Designing a nanobody against the DOMON domain of Y73F4A.2

The target is the DOMON domain of the protein Y73F4A.2 from Caenorhabditis elegans. The site lies mostly on beta strands, where polar and hydrophobic side chains sit side by side, and takes in a little of the adjoining loops. All structures and binding outcomes here come from computation rather than experiment.

Target sequence: SDFEVYWRFANNSINMQFMNTDIKNNEWTGVGFGDDKNNFVGVFFMVSNNQVTVRTGSTTQHGPPTFTQSGTNTASVSTQALNYFPEDKTMSAVVQIPIQFNGRSLQSCQKWRFVKSG

Starting nanobody: QLQLVESGGGLVQAGGSLRLSCTASGSSYLMGWFRQGPGKEREFVAYILILSGSTYYADSVKGRFTISRDNAKNTLYLQMNSLKSEDTAVYYCAADNQAIPNTLVWGKGTRVTVSS

Co-folded model of the target and the binder:
């Protein structure tokens, strides 16, 4: 899988452009935060019907995301662009993630984990 | 409201070169080129991520085409070298639609004809 991520801090948020160049329809990808490789929180990009949607939640290194009920923390993540290119198996997203995210400060030394299904 | 205007299409002999331009009326995070040949579906050619500058190409054009952008002029370019007859198509500029997720804004296209 090829992950391409560009980010900067702005307005108490991380402005992130996230791209995955090896994602099929009905798969997911994303970025997690936390030092525990078996339990981290994150922002996840779901591809369904050739469209990208955004969810928040947690996952392990080996499993699908466990989403917060009703996409609870997606209200704190702002979506500025979403695209999926099925012939290239490529999605891109531009999101703003609050620095205080799910009880974590993303401005501190947090390990970032880029994840993908299948 | 974002408007994209392509230019630079024309007739060129196989092996030749051509440069396409696309001027955008506003900002975007992703811009690219697609093409539609006679009787075919529209296919991806190249795109560029505006924030990072990263570029991506379809296998059929890799090494022959170069996408680039002039940030000051808000203009996207496609340099097409070593043109082949199978490159004959209407070339469309595209950009992300910031108002409607999972939607692209399209230009009206510019025709490229490669003669043998």

Residues are numbered sequentially along each chain, not by an antibody scheme. Each mutant is made from the best nanobody so far, the parent sequence, and compared with it.

Let's talk about L51→V, which shortens a binder leucine lying against target Y6 and Q17. It is predicted to hurt binding, and the parent sequence stays. No reliable complex emerges. Valine branches close to the backbone and may lack the reach to cover these target residues.

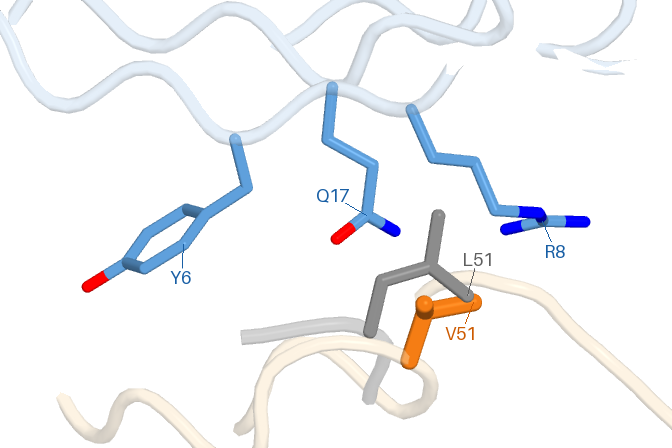
L51→V, with the old side chain in gray, the new one in orange, and target Y6, R8 and Q17 in blue. Only one of the repeated predictions is pictured each time, with dashes for its possible hydrogen bonds; only those that persist from model to model count as bonds in the text.

Q98→S replaces a glutamine that only grazes target Q80. For this mutant, predicted binding is about unchanged, and the substitution is not kept. Serine grazes the same residue, and new contacts elsewhere, such as binder L30 with target N83, bring no clear benefit. The position seems peripheral.

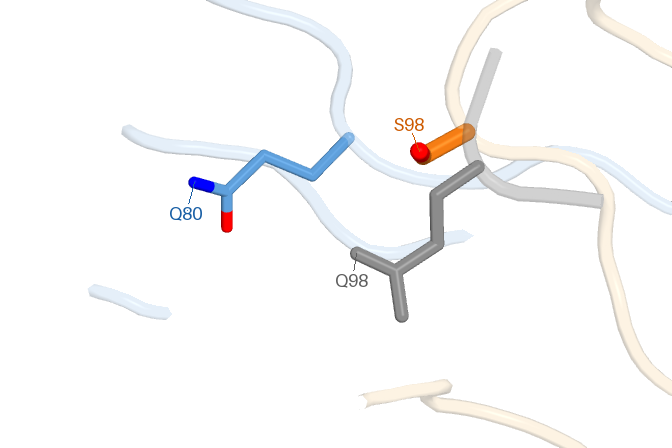
Q98→S beside target Q80.

P101→L replaces a proline in faint contact with target L82. After this substitution, the computed affinity is higher, and the mutant becomes the parent sequence. Leucine rests against target T79, A81 and L82. Its longer hydrophobic side chain probably buries strand surface that the compact proline ring cannot reach.

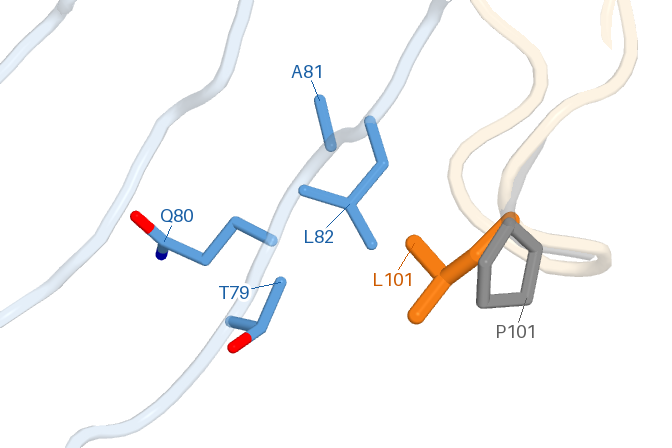
P101→L with target T79, Q80, A81 and L82.

Consider D96→Y, at an aspartate that touches target A81. It is predicted to hurt binding badly and is dropped. The mutant has no dependable bound position, so the cause is uncertain, but a large ring may not fit where the short acid sits.

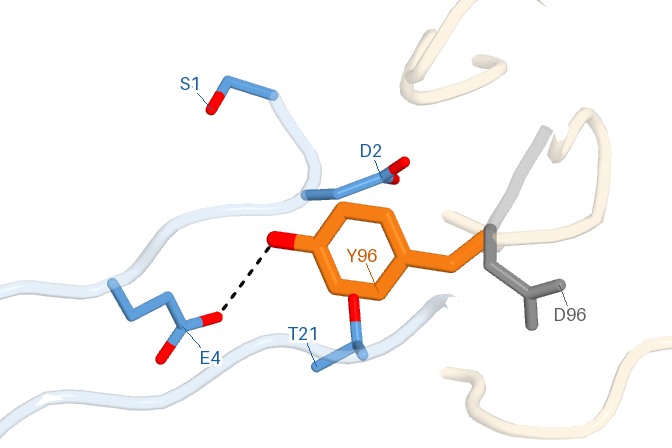
D96→Y, with the old binder laid onto the new pose near target S1, D2, E4 and T21.

L51→W enlarges a leucine that, in this parent sequence, contacts target Y6. For this mutant, modelled binding holds about level, so leucine stays. Tryptophan spreads across target Y6, N15, M16, Q17 and V94. However, binder S52 loses contact with target Y6, and binder E43 approaches the like-charged target E87. These costs may cancel the benefit of covering more surface.

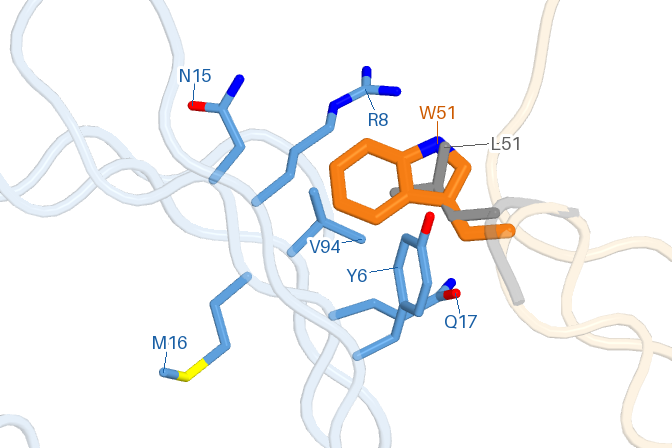
L51→W among target Y6, R8, N15, M16, Q17 and V94.

Y29→L replaces a tyrosine that lies against target Q80 and V94, hydrogen bonds to that Q80, and makes a backbone hydrogen bond to target Q17. After the substitution, predicted affinity is far lower, and the parent sequence is retained. No convincing complex forms in the model. Losing the ring and its hydroxyl may matter in this particular sequence background, but there are no new contacts to test that idea against.

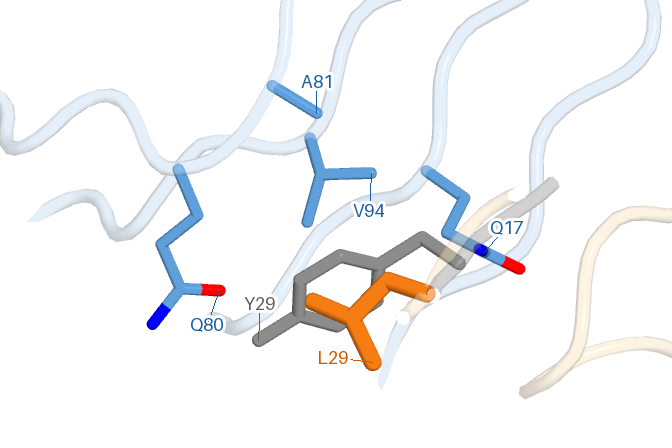
Y29→L with target Q17, Q80, A81 and V94.

Let's turn to Y47→G, which removes a ring resting on target F85. It is expected to hurt binding severely and is discarded. The nanobody cannot be placed with confidence. Glycine has no side chain and favors strands poorly, so it may loosen this part of the nanobody framework.

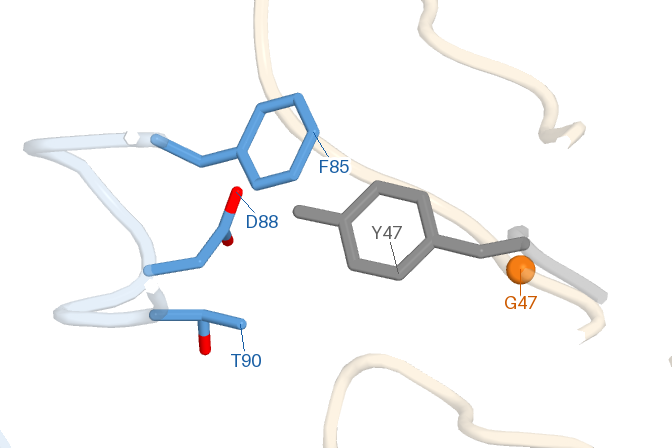
Y47→G near target F85, D88 and T90.

I50→V/A99→S alters an isoleucine that brushes target Q17 and an alanine with no lasting target contact. For this mutant, predicted binding stays much the same, and neither substitution is kept. Valine still brushes target Q17, and serine finds no steady partner. Binder L51 gains a backbone hydrogen bond to that glutamine, without evident benefit.

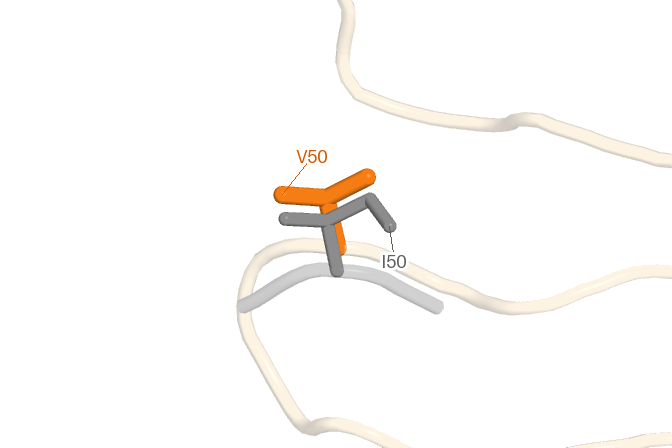
I50→V, with no target residue close enough to draw.

Y47→W puts a larger ring in place of the tyrosine on target F85. Afterward the computed affinity is probably lower, and the parent sequence stands. Tryptophan reaches target M19, F85 and T90, while binder L30 and L101 also gain contacts. These additions do not explain a decline, although the extra bulk may be awkward to accommodate.

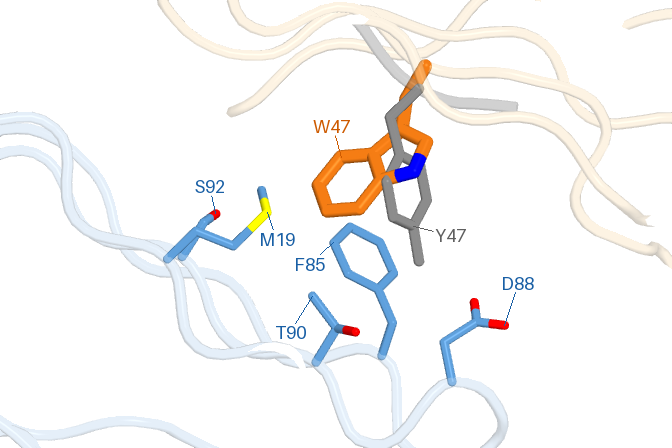
Y47→W with target M19, F85, D88, T90 and S92.

Now take Y47→V, at the same tyrosine against target F85. It is predicted to help binding and joins L101 in the parent sequence. Valine itself makes no consistent target contact, but binder L51 and S52 both gain backbone hydrogen bonds to target Q17. A small, strand-favoring side chain may let that loop settle closer while giving the framework support that glycine cannot.

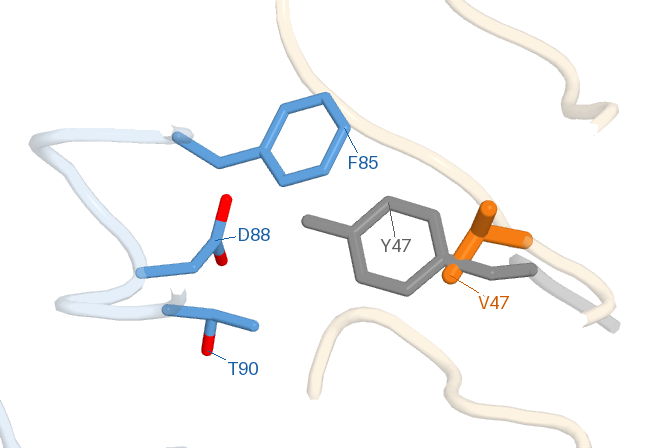
Y47→V near target F85, D88 and T90.

L49→V/S52→N changes a leucine lying on target Q17 and M19, and a serine that touches target Y6 and bonds through its backbone to target Q17. For this mutant, predicted binding deteriorates sharply, and the pair is rejected. No trustworthy pose is found. Lost reach at binder position 49 or crowding at 52 could be responsible, and the two cannot be separated.

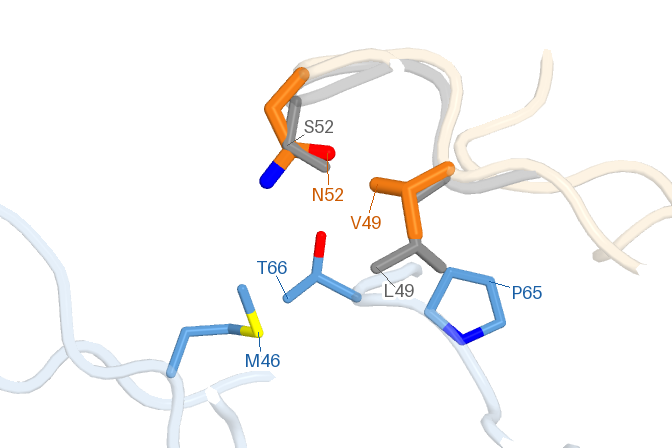
L49→V/S52→N, with the old binder laid onto the new pose near target M46, P65 and T66.

Y29→L/Y56→K replaces two binder tyrosines. The first contacts target Q80, A81 and V94, with a backbone hydrogen bond to target Q17. The second hydrogen bonds to target E4 and leans on target M19. After these substitutions, the modelled affinity is higher, and both enter the parent sequence.

Binder L29 keeps the tyrosine's contacts, while K56 touches target T21 and forms a salt bridge with target D88. Binder F44 and V47 now meet target F85, and binder L30 meets target N83. Pairing lysine with an acidic loop residue is a plausible source of the gain, but neither substitution is tested alone in this background. Recall that Y29→L fared very poorly with tyrosines at binder positions 47 and 56, which suggests that its effect depends on the rest of the sequence.

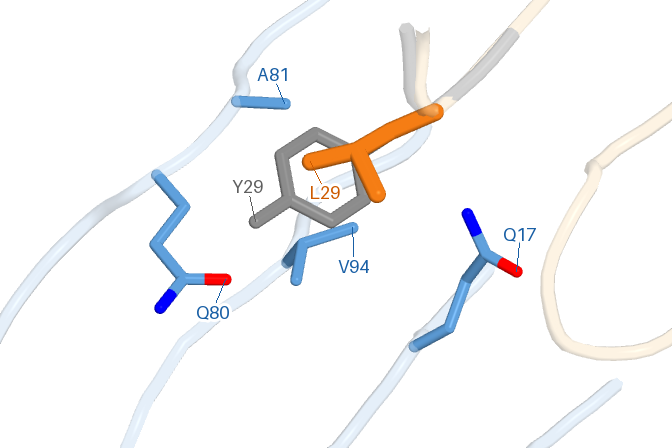
Y29→L from the double mutant, with target Q17, Q80, A81 and V94.

Let's look at L49→F/I50→S. The leucine sits against target Q17, M19 and S92, and the isoleucine just skims that Q17. The pair is predicted to hurt binding greatly and is not kept. The model settles on no reliable arrangement. Phenylalanine may crowd the site, or serine may remove hydrophobic support within the nanobody.

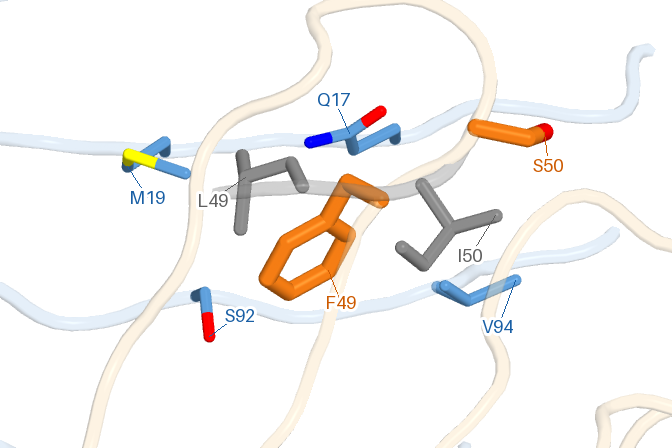
L49→F/I50→S with target Q17, M19, S92 and V94.

I50→Y changes only the isoleucine that skims target Q17. For this mutant, computed binding deteriorates steeply, so isoleucine stays. Tyrosine makes the same marginal contact. Despite some new contacts elsewhere, binder S54 loses its hydrogen bond to target E4, and binder K56 its salt bridge to target D88. Position 50 may shape the loop that presents these residues, tolerating the similar valine but not a bulky ring.

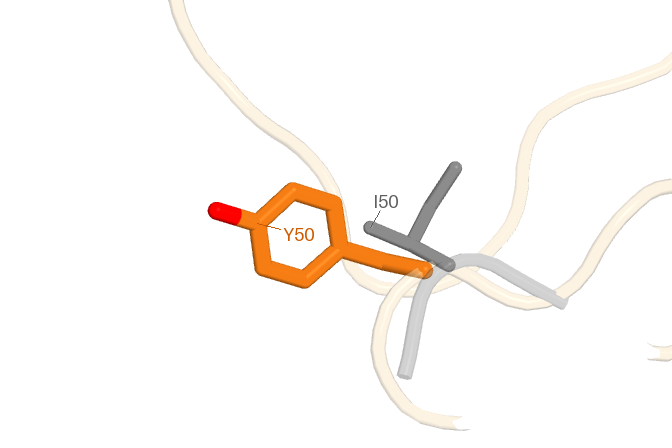
I50→Y, with no target residue near enough to be shown.

L49→T/N102→D alters the leucine on target Q17, M19 and S92, together with an asparagine against target Q51 and V52. That asparagine also hydrogen bonds to the backbone of target V52 and pairs backbone to backbone with target L82. After these substitutions, expected affinity is far lower, and both are dropped. No credible complex remains to inspect. Threonine offers less hydrophobic surface, and aspartate trades a hydrogen bond donor for a negative charge, so either could contribute.

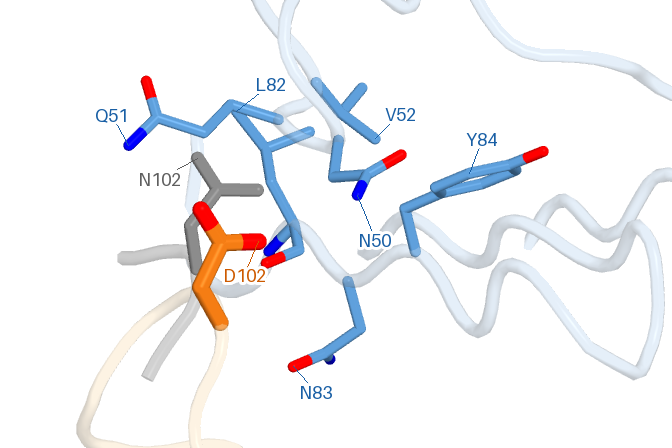
N102→D among target N50, Q51, V52, L82, N83 and Y84.

Consider L101→Y, at the leucine covering target T79, A81 and L82. It is predicted to hurt binding, and leucine is retained. Tyrosine contacts target T72, T79 and L82 and hydrogen bonds to the T79 backbone. It gives up target A81, however, and binder L51 leaves target Y6. The larger ring may shift the interface enough to outweigh the hydrogen bonds gained here and elsewhere.

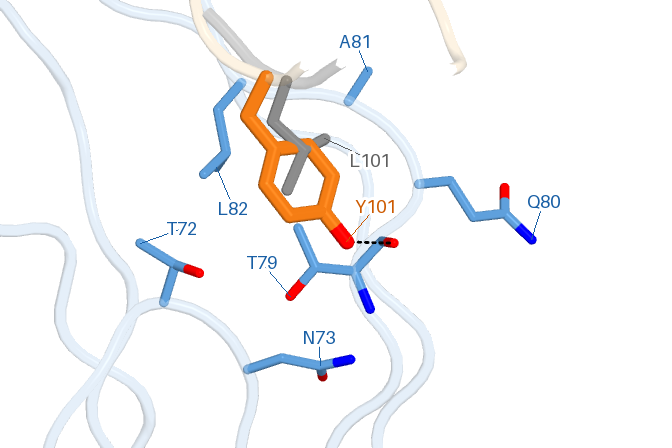
L101→Y with target T72, N73, T79, Q80, A81 and L82.

L101→H replaces the same leucine on target T79, A81 and L82. For this mutant, predicted binding is essentially unchanged, and the parent sequence stays. Histidine lies against target T79, Q80 and L82 and hydrogen bonds to the T79 backbone. Its smaller ring may fit more easily than tyrosine's, with the polar contact making up for lost hydrophobic contact.

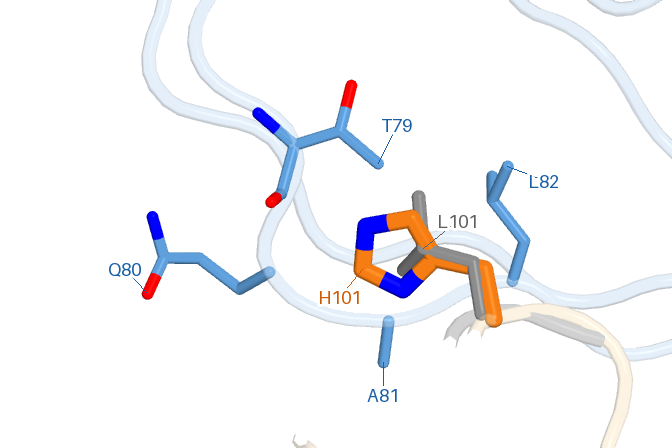
L101→H with target T79, Q80, A81 and L82.

The best design overall carries Y29→L/Y47→V/Y56→K/P101→L. Its predicted binding is far better than that of the starting nanobody, and its interface is modelled with moderate confidence.

Final sequence: QLQLVESGGGLVQAGGSLRLSCTASGSSLLMGWFRQGPGKEREFVAVILILSGSTKYADSVKGRFTISRDNAKNTLYLQMNSLKSEDTAVYYCAADNQAILNTLVWGKGTRVTVSS

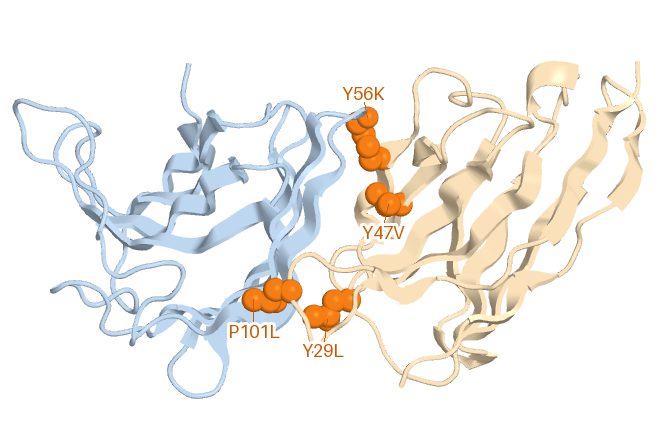
The whole final complex, with the target in pale blue, the binder in pale orange, and side chains that differ from the start as orange spheres.

The predictions favor a binder that covers this target's strands with medium-sized hydrophobic side chains. Binder L49 lies over target Q17, M19 and S92, and binder L51 over target Y6 and Q17, where tryptophan does about as well. Binder position 101 favors leucine or histidine beside target T79 and L82. Binder L30, F34, F44 and a compact V47 gather around target F85. Leucine at binder position 29 covers target Q80, A81 and V94, but is supported only in the company of V47 and K56.

Polar contacts complete the favored interface. The backbones of binder residues 29, 51 and 52 hydrogen bond to target Q17, binder S54 bonds to target E4, and a positive K56 pairs with target D88. Binder N102 engages the backbone of target V52 and L82.

In the binder, the predictions argue against glycine and probably tryptophan at 47, valine at 51, and tyrosine at 50, 96 or 101. They also favor leaving L49, S52 and N102 alone, although that evidence comes only from double mutants. On this surface, a larger side chain that touches more of the target is not by itself a route to better predicted binding.